Researcher: The target is a STAS domain-containing protein from Paracoccaceae.

Target sequence: MPDTVDFDLPERVSVTGENTLLPFLRQNPDVPLDISALRLRRFDTPLVQLLLAAAADRRARGLRLRVTRLSTDQAAELAALGVTPDLLETEVQE

Starting nanobody, numbered sequentially: EVQLVESGGGLVQAGGSLRLSCVASGITVKDSVLAWYRQPPGNERDWVATIMNDTTLYADSVKGRFTVSRDNAKNTLYLQMNSLEPEDTATYYCWDLENNIWGQGTLVTVSS

The predicted pose of the binder on its target:
């Protein structure tokens, strides 16, 4: 089983020109991913939708993608946006 | 230069269907992460659907009614919209996530 690859979301994820998440996903197509939210300030709609699409794409190929090191406030933010555990696996860090 | 051009919008009665097109240049639709968004009058853009590789995701409000597809030979992304409701009235945009390029939009009006 291939080792999980980690990616650290920056404090702000812009979908304009400086989005590093999509290139990372393309460079790591066949490995399980842990995507850390430790430094992230806010989940905006474009970021959430990219994460959901990436998770669904990997799940269809038997690969894990989860968002890790969430605060409880961040988990509540995702829930308020309609993100359920079956759509996006998460791990809260206390 | 990346360009996205939407078309196929128009006036349709509730319960009707429309197929929107997004013709791309400067990118290859097959290899791109693309999305459909819509902007209802007086509101912000709402996510409709995303296609990545062979995976499509839909907003709950459109699941079962809308279908995204591609025609790679025409470098075109489609949105098939069925069982349209007045709440689907909006300007529809396609979006290239990687290059952050939006089309000009195509207006869909659903009358009761």
């Amino acid at each position: 089983m291939p080792d999980t690859v980690d990616f650290d979301l920056p404090e702000r994820v812009s979908v304009t020109g400086e989005n590093t998440l999509l290139p990372f996903l393309r460079q790591n197509p066949d490995v399980p991913l842990d995507i850390s939210a430790l430094r992230l300030r806010r989940f905006d709609t474009p970021l959430v939708q990219l994460l959901l699409a990436a998770a669904a794409d990997r799940r269809a190929r038997g690969l894990r993608l989860r968002v890790t090191r969430l605060s409880t406030d961040q988990a509540a933010e995702l829930a308020a946006l309609g993100v359920t555990p079956d759509l996006l696996e998460t791990e809260v860090q206390e | 230069e990346v360009q996205l051009v939407e078309s196929g919008g128009g006036l349709v009665q509730a319960g009707g269907s429309l197929r929107l097109s997004c013709v791309a240049s400067g990118i290859t639709v097959k290899d791109s992460v693309l999305a459909w968004y819509r902007q209802p009058p007086g509101n912000e853009r709402d996510w409709v659907a995303t296609i990545m590789n062979d995976t499509t995701l839909y907003a709950d409000s459109v699941k079962g009614r809308f279908t995204v597809s591609r025609d790679n030979a025409k470098n075109t992304l489609y949105l098939q919209m069925n069982s349209l409701e007045p709440e689907d009235t909006a300007t529809y945009y396609c979006w290239d996530l990687e290059n952050n390029i939006w089309g000009q939009g195509t207006l869909v009006t659903v009358s009761s």

Modeller: All structures and outcomes here are computed predictions, unverified by measurement.

Researcher: Would you expect D31N+E98M to loosen the binder's hold on the target?

Modeller: Yes, the predicted hold loosens, so the starting design remains the reference. In it, CDR1's Asp31 hydrogen-bonds to target Arg26 through the backbone, while CDR3's Glu98 forms a salt bridge with that arginine and lies against target Leu22. The variant cannot be placed reliably. Losing both negative charges near Arg26 may be why.

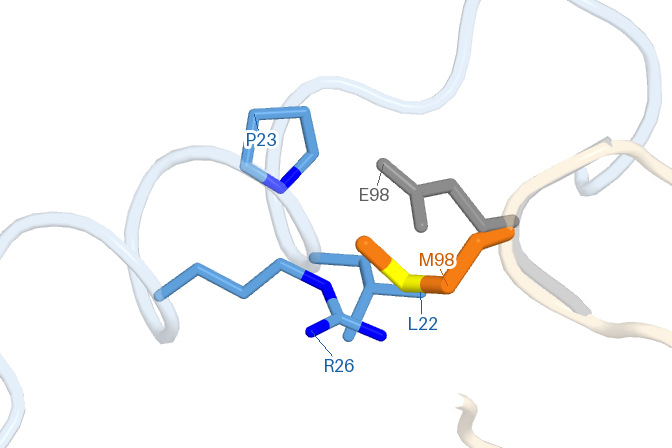
E98M overlaid on the earlier pose near Leu22, Pro23 and Arg26, with the old side chain gray, the new one orange and target residues blue. In every panel, a dashed line is a polar contact in that particular model; the description keeps to bonds found in a majority of the models.

Researcher: What is the expected effect of V33L?

Modeller: It is expected to diminish binding. Val33 in CDR1 rests against target Leu22, and with leucine the binder's position becomes uncertain. The longer side chain may not fit this particular arrangement.

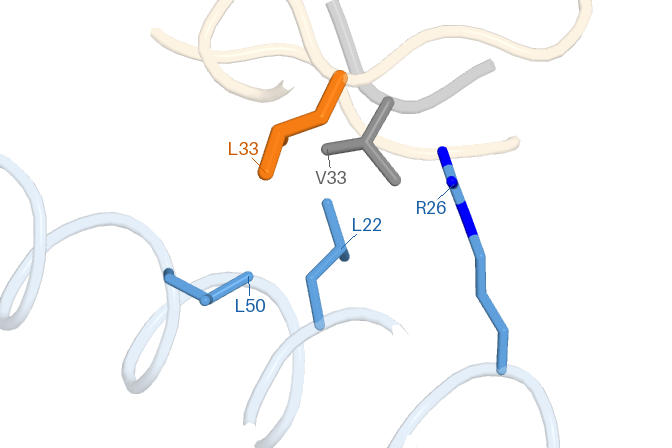
V33L with target Leu22, Arg26 and Leu50.

Researcher: Categorise T50I+E98W by its effect on affinity.

Modeller: Affinity-enhancing in the prediction, and it becomes the reference. In CDR2, Thr50 only grazed target Ala53, whereas Ile50 packs against it. Trp98 gives up the salt bridge but spreads over target Leu22, Leu25 and Arg26. Both plausibly bury more nonpolar surface, though their shares are unknown.

The binder also shifts. Its Trp95 meets target Thr16, Leu97 reaches target Leu22, and Asn100 hydrogen-bonds to Thr16's backbone. The Asp31 and Val33 contacts disappear, as does a hydrogen bond from binder Thr55 to target Asp57.

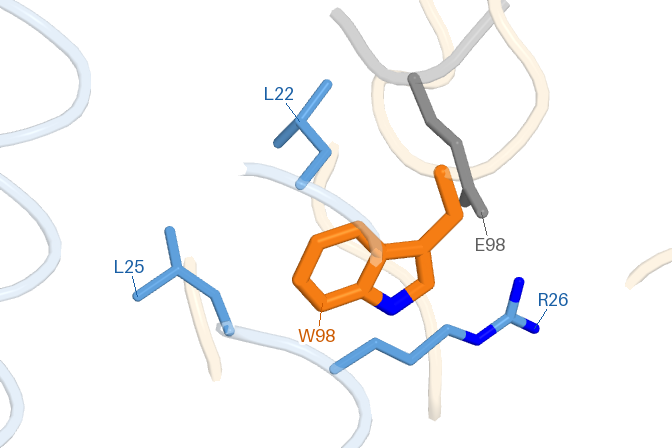
E98W with target Leu22, Leu25 and Arg26.

Researcher: Should I expect L57I+L97P to boost binding?

Modeller: No, expect a steep decline. CDR2's Leu57 covers target Leu52 and Ala53, and CDR3's Leu97 covers target Leu22, but the variant finds no dependable pose. Isoleucine is a mild change, whereas proline shortens the side chain and constrains the backbone, making it the likelier cause.

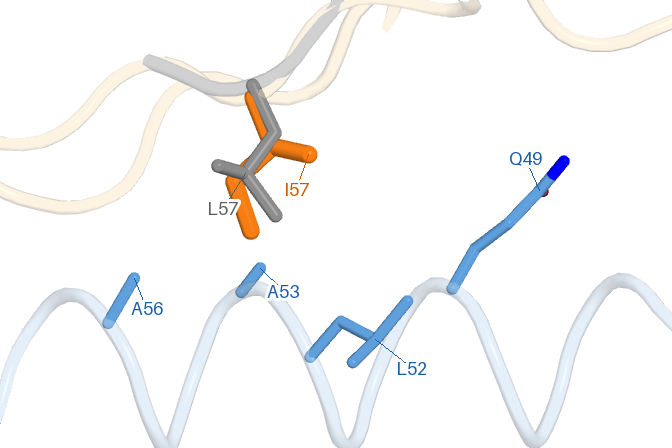
L57I overlaid on the earlier pose near target Gln49, Leu52, Ala53 and Ala56.

Researcher: Would V33L loosen the hold of the current reference?

Modeller: No, it is predicted to tighten it greatly, and it is carried forward. Val33 now has no consistent target contact, while Leu33 just reaches target Leu22 and Leu50. Such light contacts hardly explain so large a gain. Perhaps the shifted pose leaves a gap for leucine, which would explain why the same replacement fared badly before.

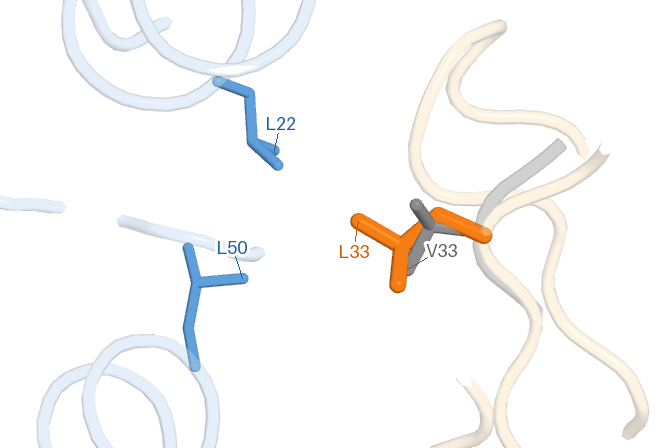
V33L with target Leu22 and Leu50.

Researcher: In short, what should I50T do to binding?

Modeller: It is expected to diminish binding sharply. Ile50 packs against target Leu50 and Ala53. Threonine trades those contacts for a hydrogen bond to target Gln49, and binder Met52 loses contact with target Ala54. One exposed polar bond seems poor compensation for nonpolar packing.

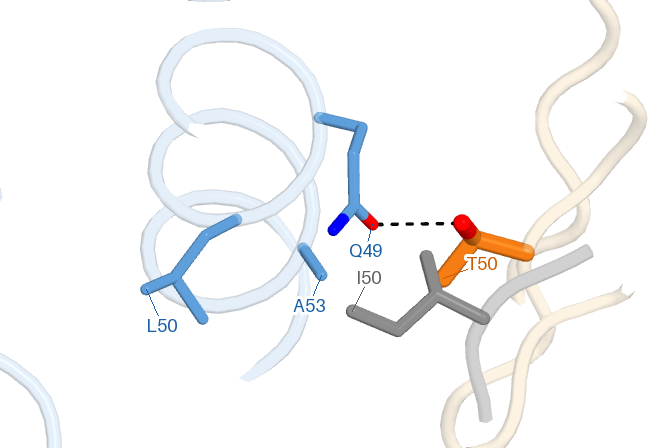
I50T with target Gln49, Leu50 and Ala53.

Researcher: How would you categorise I50W+W95Y?

Modeller: Strongly affinity-reducing, as modelled. Trp50 touches target Gln49 and Ala53 but misses the target's Leu50. Tyr95 keeps contact with target Thr16 and hydrogen-bonds to its backbone, but loses target Val15, which Trp95 covered. Binder Met52 again leaves target Ala54. The lost hydrophobic contacts may outweigh the new bond, though neither replacement can be blamed alone.

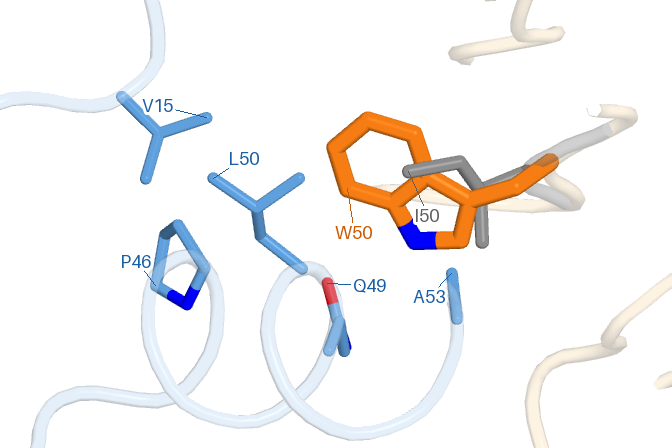
I50W with target Val15, Pro46, Gln49, Leu50 and Ala53.

Researcher: Is T55Y+L97P likely to boost binding?

Modeller: No, a large decline is likely. Thr55 in CDR2 sits against target Ala56, and Leu97 against target Leu22, but the variant has no trustworthy placement. Both variants containing Pro97 have fared this way, so little can be concluded about tyrosine.

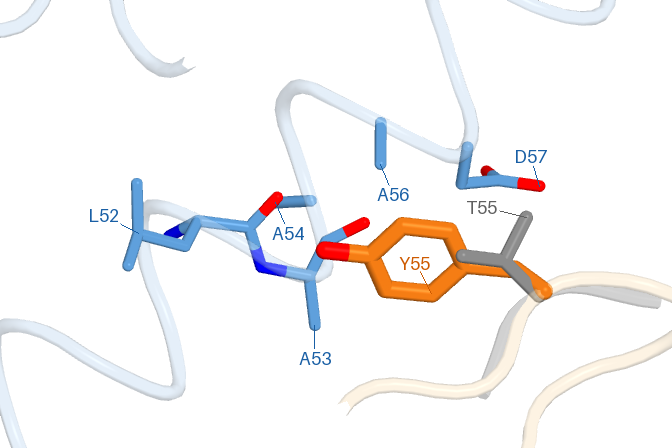
T55Y overlaid on the earlier pose near target Leu52, Ala53, Ala54, Ala56 and Asp57.

Researcher: Would you expect T55S+L57S to loosen the hold?

Modeller: Yes, the model has it loosening. Ser55 keeps threonine's contact with target Ala56, hydrogen-bonds to its backbone and also touches target Asp57. Ser57, however, retains only target Ala53, losing the target Leu52 contact that leucine made. Uncovering that hydrophobic side chain may cost more than the hydrogen bond returns.

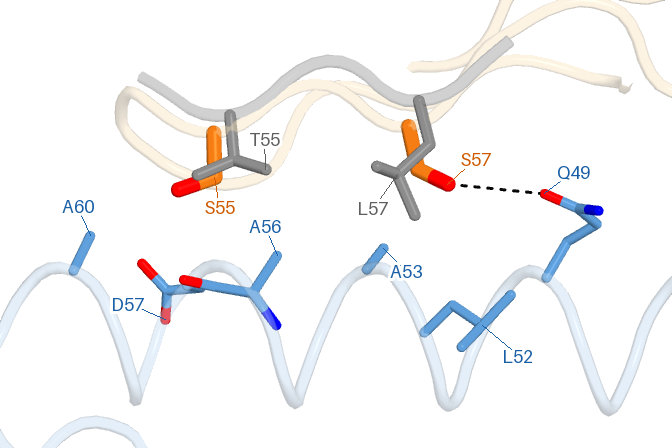
T55S+L57S with target Gln49, Leu52, Ala53, Ala56, Asp57 and Ala60.

Researcher: What effect is expected from L57I alone?

Modeller: Essentially none on predicted binding, so the reference keeps Leu57. Isoleucine covers the same target Leu52 and Ala53, and binder Ile50 picks up a contact with target Gln49. Either side chain seems to suit this patch, which supports suspecting proline in L57I+L97P.

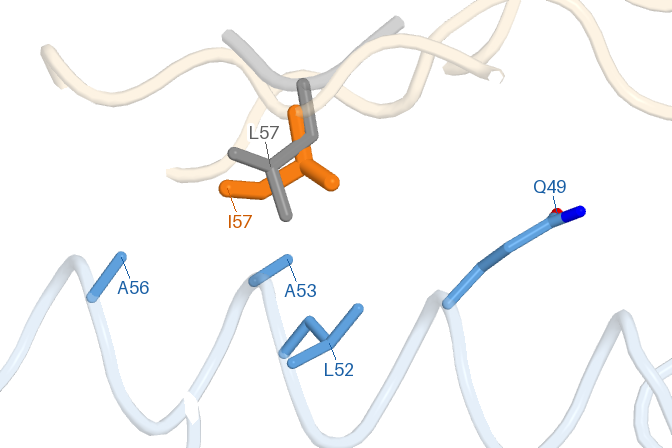
L57I with target Gln49, Leu52, Ala53 and Ala56.

Researcher: Which affinity category fits T55I+N99E?

Modeller: Affinity-enhancing, by prediction, and this is the new reference. Where Thr55 met only target Ala56, Ile55 extends along the helix to target Asp57 too. In CDR3, Asn99 merely brushed target Arg26, while Glu99 forms a salt bridge with it, restoring the charge pairing lost with Glu98. Either or both could supply the gain.

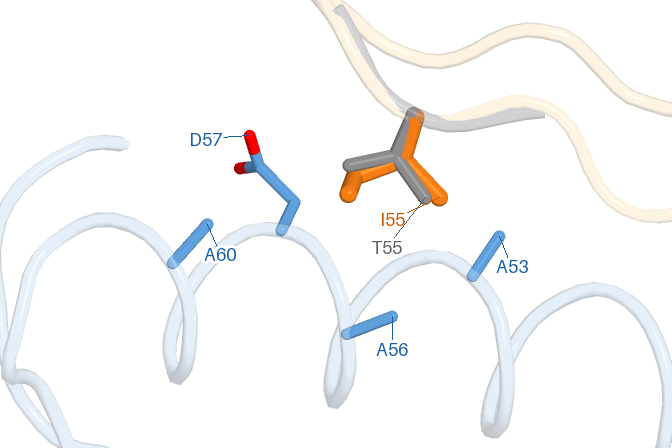
T55I with target Ala53, Ala56, Asp57 and Ala60.

Researcher: Should I expect a boost from I50V+N100D?

Modeller: No, expect a severe drop, with no reliable pose. Valine is a carbon shorter than Ile50 and may fall short of target Leu50 and Ala53. CDR3's Asn100 only skims the loop at target Thr16 and Gly17, where aspartate would add a charge with no evident partner. The two effects cannot be separated.

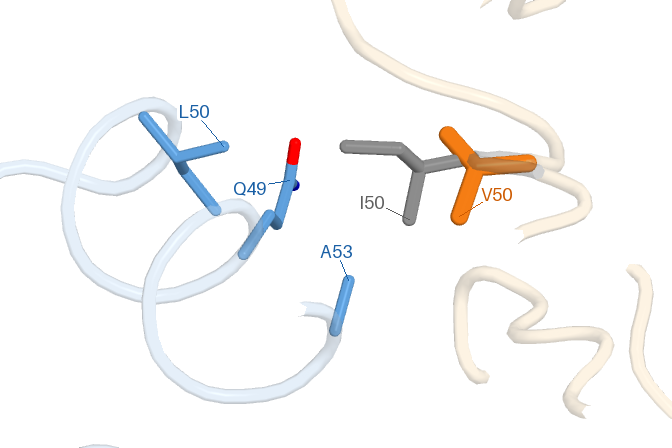
I50V overlaid on the earlier pose near target Gln49, Leu50 and Ala53.

Researcher: Would I50T loosen the hold of this reference?

Modeller: Yes, the predicted hold is far looser. Without Ile50 against target Leu50 and Ala53, the model cannot settle on a pose. Threonine has now been costly in two backgrounds, suggesting that this position needs isoleucine's nonpolar bulk.

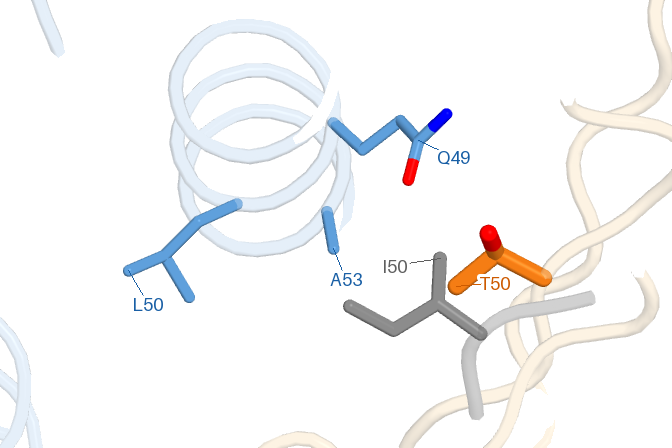
I50T with target Gln49, Leu50 and Ala53.

Researcher: Briefly, what is the expected effect of N53G?

Modeller: It is expected to diminish binding. Asn53 in CDR2 both lies against target Asp57 and hydrogen-bonds to it, whereas glycine hardly reaches it. The carboxylate loses a partner, and the binder's loop may also become more flexible.

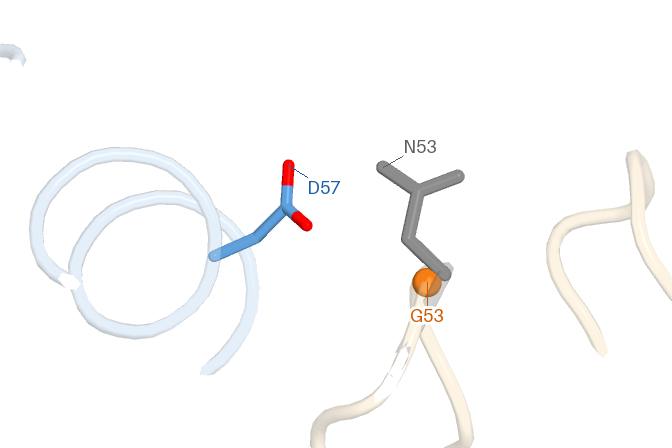
N53G with target Asp57.

Researcher: Categorise L33V+I55T for affinity.

Modeller: Markedly affinity-reducing in the model. Val33 loses leucine's light touch on target Leu22 and Leu50, and binder Ile50 also loses the target's Leu50. Thr55 still meets target Ala56 and Asp57, as isoleucine did. Given the earlier gain from V33L alone, position 33 probably matters more, perhaps by supporting the neighbouring packing.

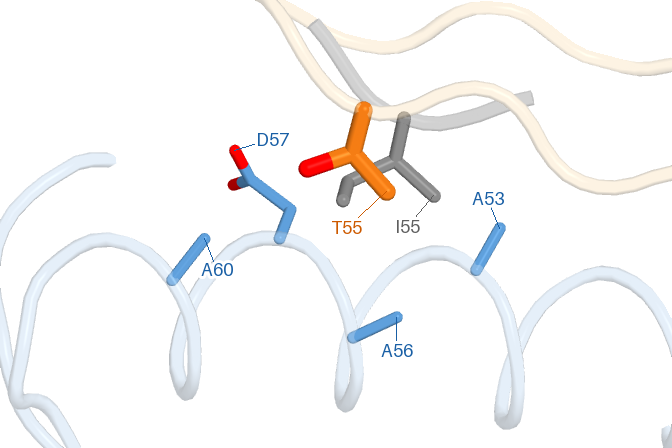
I55T with target Ala53, Ala56, Asp57 and Ala60.

Researcher: Should M52F+W98Q boost binding?

Modeller: No, a steep decline is predicted, and the binder's placement becomes doubtful. CDR2's flexible Met52 lies over target Ala53, Ala54 and Asp57, where a rigid ring might not fit. Glutamine lacks the broad face that Trp98 lays across target Leu22, Leu25 and Arg26. Either loss could be responsible.

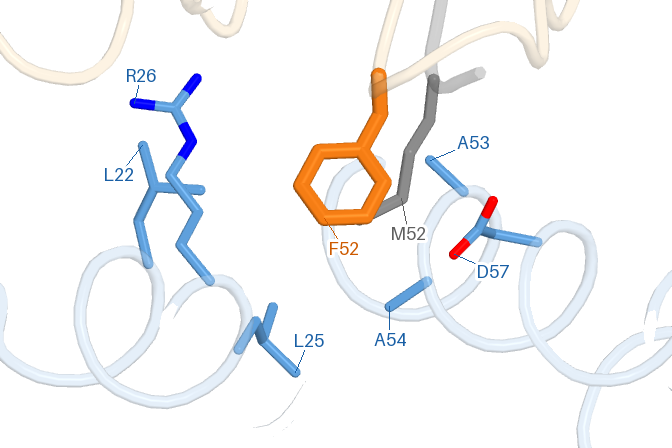
M52F with target Leu22, Leu25, Arg26, Ala53, Ala54 and Asp57.

Researcher: Would you expect L97V to loosen the hold?

Modeller: Yes, the computed hold loosens considerably. Valine still touches target Leu22, as leucine does, so the contacts do not explain the drop. Its shorter, beta-branched shape may fill the space less well.

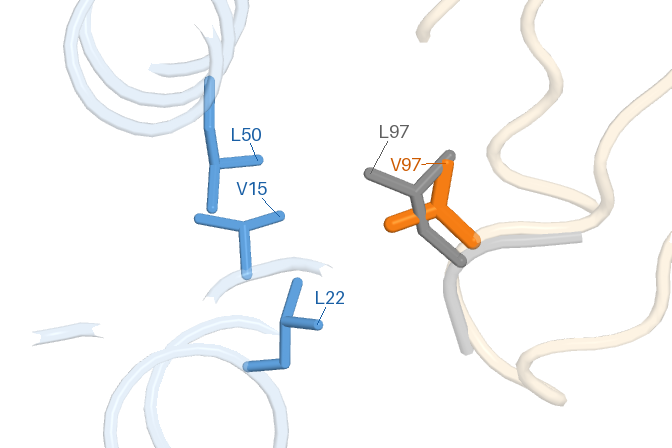
L97V with target Val15, Leu22 and Leu50.

Researcher: What should L97K do to binding?

Modeller: It is expected to diminish binding greatly, leaving no credible pose. Lysine has length, but brings a charge to where Leu97 meets hydrophobic target Leu22. Together with the valine and proline variants, this suggests that both shape and nonpolar character matter.

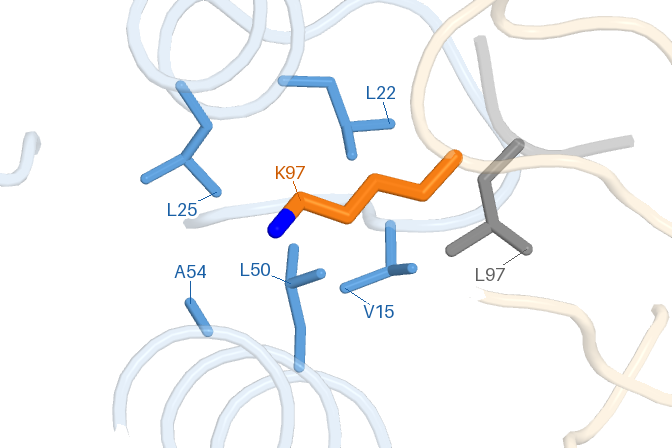
L97K with target Val15, Leu22, Leu25, Leu50 and Ala54.

Researcher: How would you categorise N53D+L57R?

Modeller: Strongly affinity-reducing, according to the prediction, and the variant cannot be positioned with confidence. Aspartate replaces Asn53's hydrogen bond donor with a charge that should repel target Asp57. Arginine puts a charge where binder Leu57 covered target Leu52 and Ala53. Both are plausible causes.

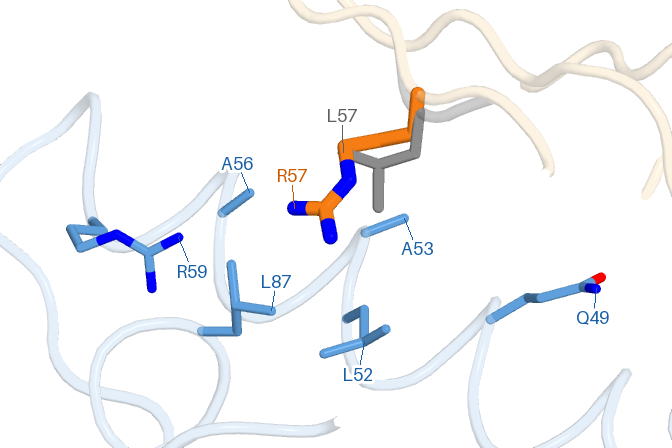
L57R overlaid on the earlier pose near target Gln49, Leu52, Ala53, Ala56, Arg59 and Leu87.

Researcher: Which design is best overall?

Modeller: The one carrying V33L+T50I+T55I+E98W+N99E. Its predicted binding is far better than the starting design's, and its interface is modelled with confidence.

Final sequence: EVQLVESGGGLVQAGGSLRLSCVASGITVKDSLLAWYRQPPGNERDWVAIIMNDITLYADSVKGRFTVSRDNAKNTLYLQMNSLEPEDTATYYCWDLWENIWGQGTLVTVSS

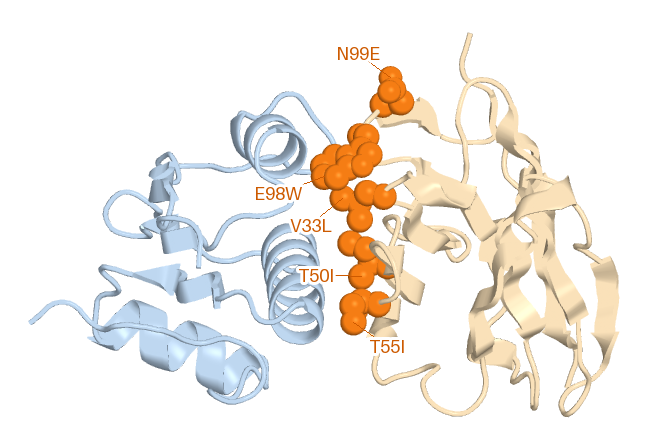
The whole final complex, with the target pale blue, the binder pale orange and side chains that differ from the start as orange spheres.

Researcher: What does this target want from a binder?

Modeller: The predictions favor close-fitting hydrophobic side chains on two helical patches, with polar partners for the charges beside them.

Along the helix from target Gln49 to Asp57, they favor binder Ile50, leucine or isoleucine at 57, and Asn53 as a hydrogen bond donor to the aspartate. Framework Trp47, Met52 and Ile55 complete that surface, though none was varied alone.

On the other patch, they favor binder Leu97 against target Leu22 and, on evidence from paired replacements, Trp98 across target Leu22, Leu25 and Arg26, with Glu99 pairing with the arginine. Binder Trp95 covers the adjoining loop at target Val15 and Thr16. Binder Leu33 reaches toward both patches, but helps only once Ile50 and Trp98 are present.

The predictions disfavor threonine at binder position 50, glycine at 53, and valine or lysine at 97. Paired replacements also caution against proline at 97, aspartate at 53, and serine or arginine at 57. Above all, they discourage trading hydrophobic packing for a single new hydrogen bond.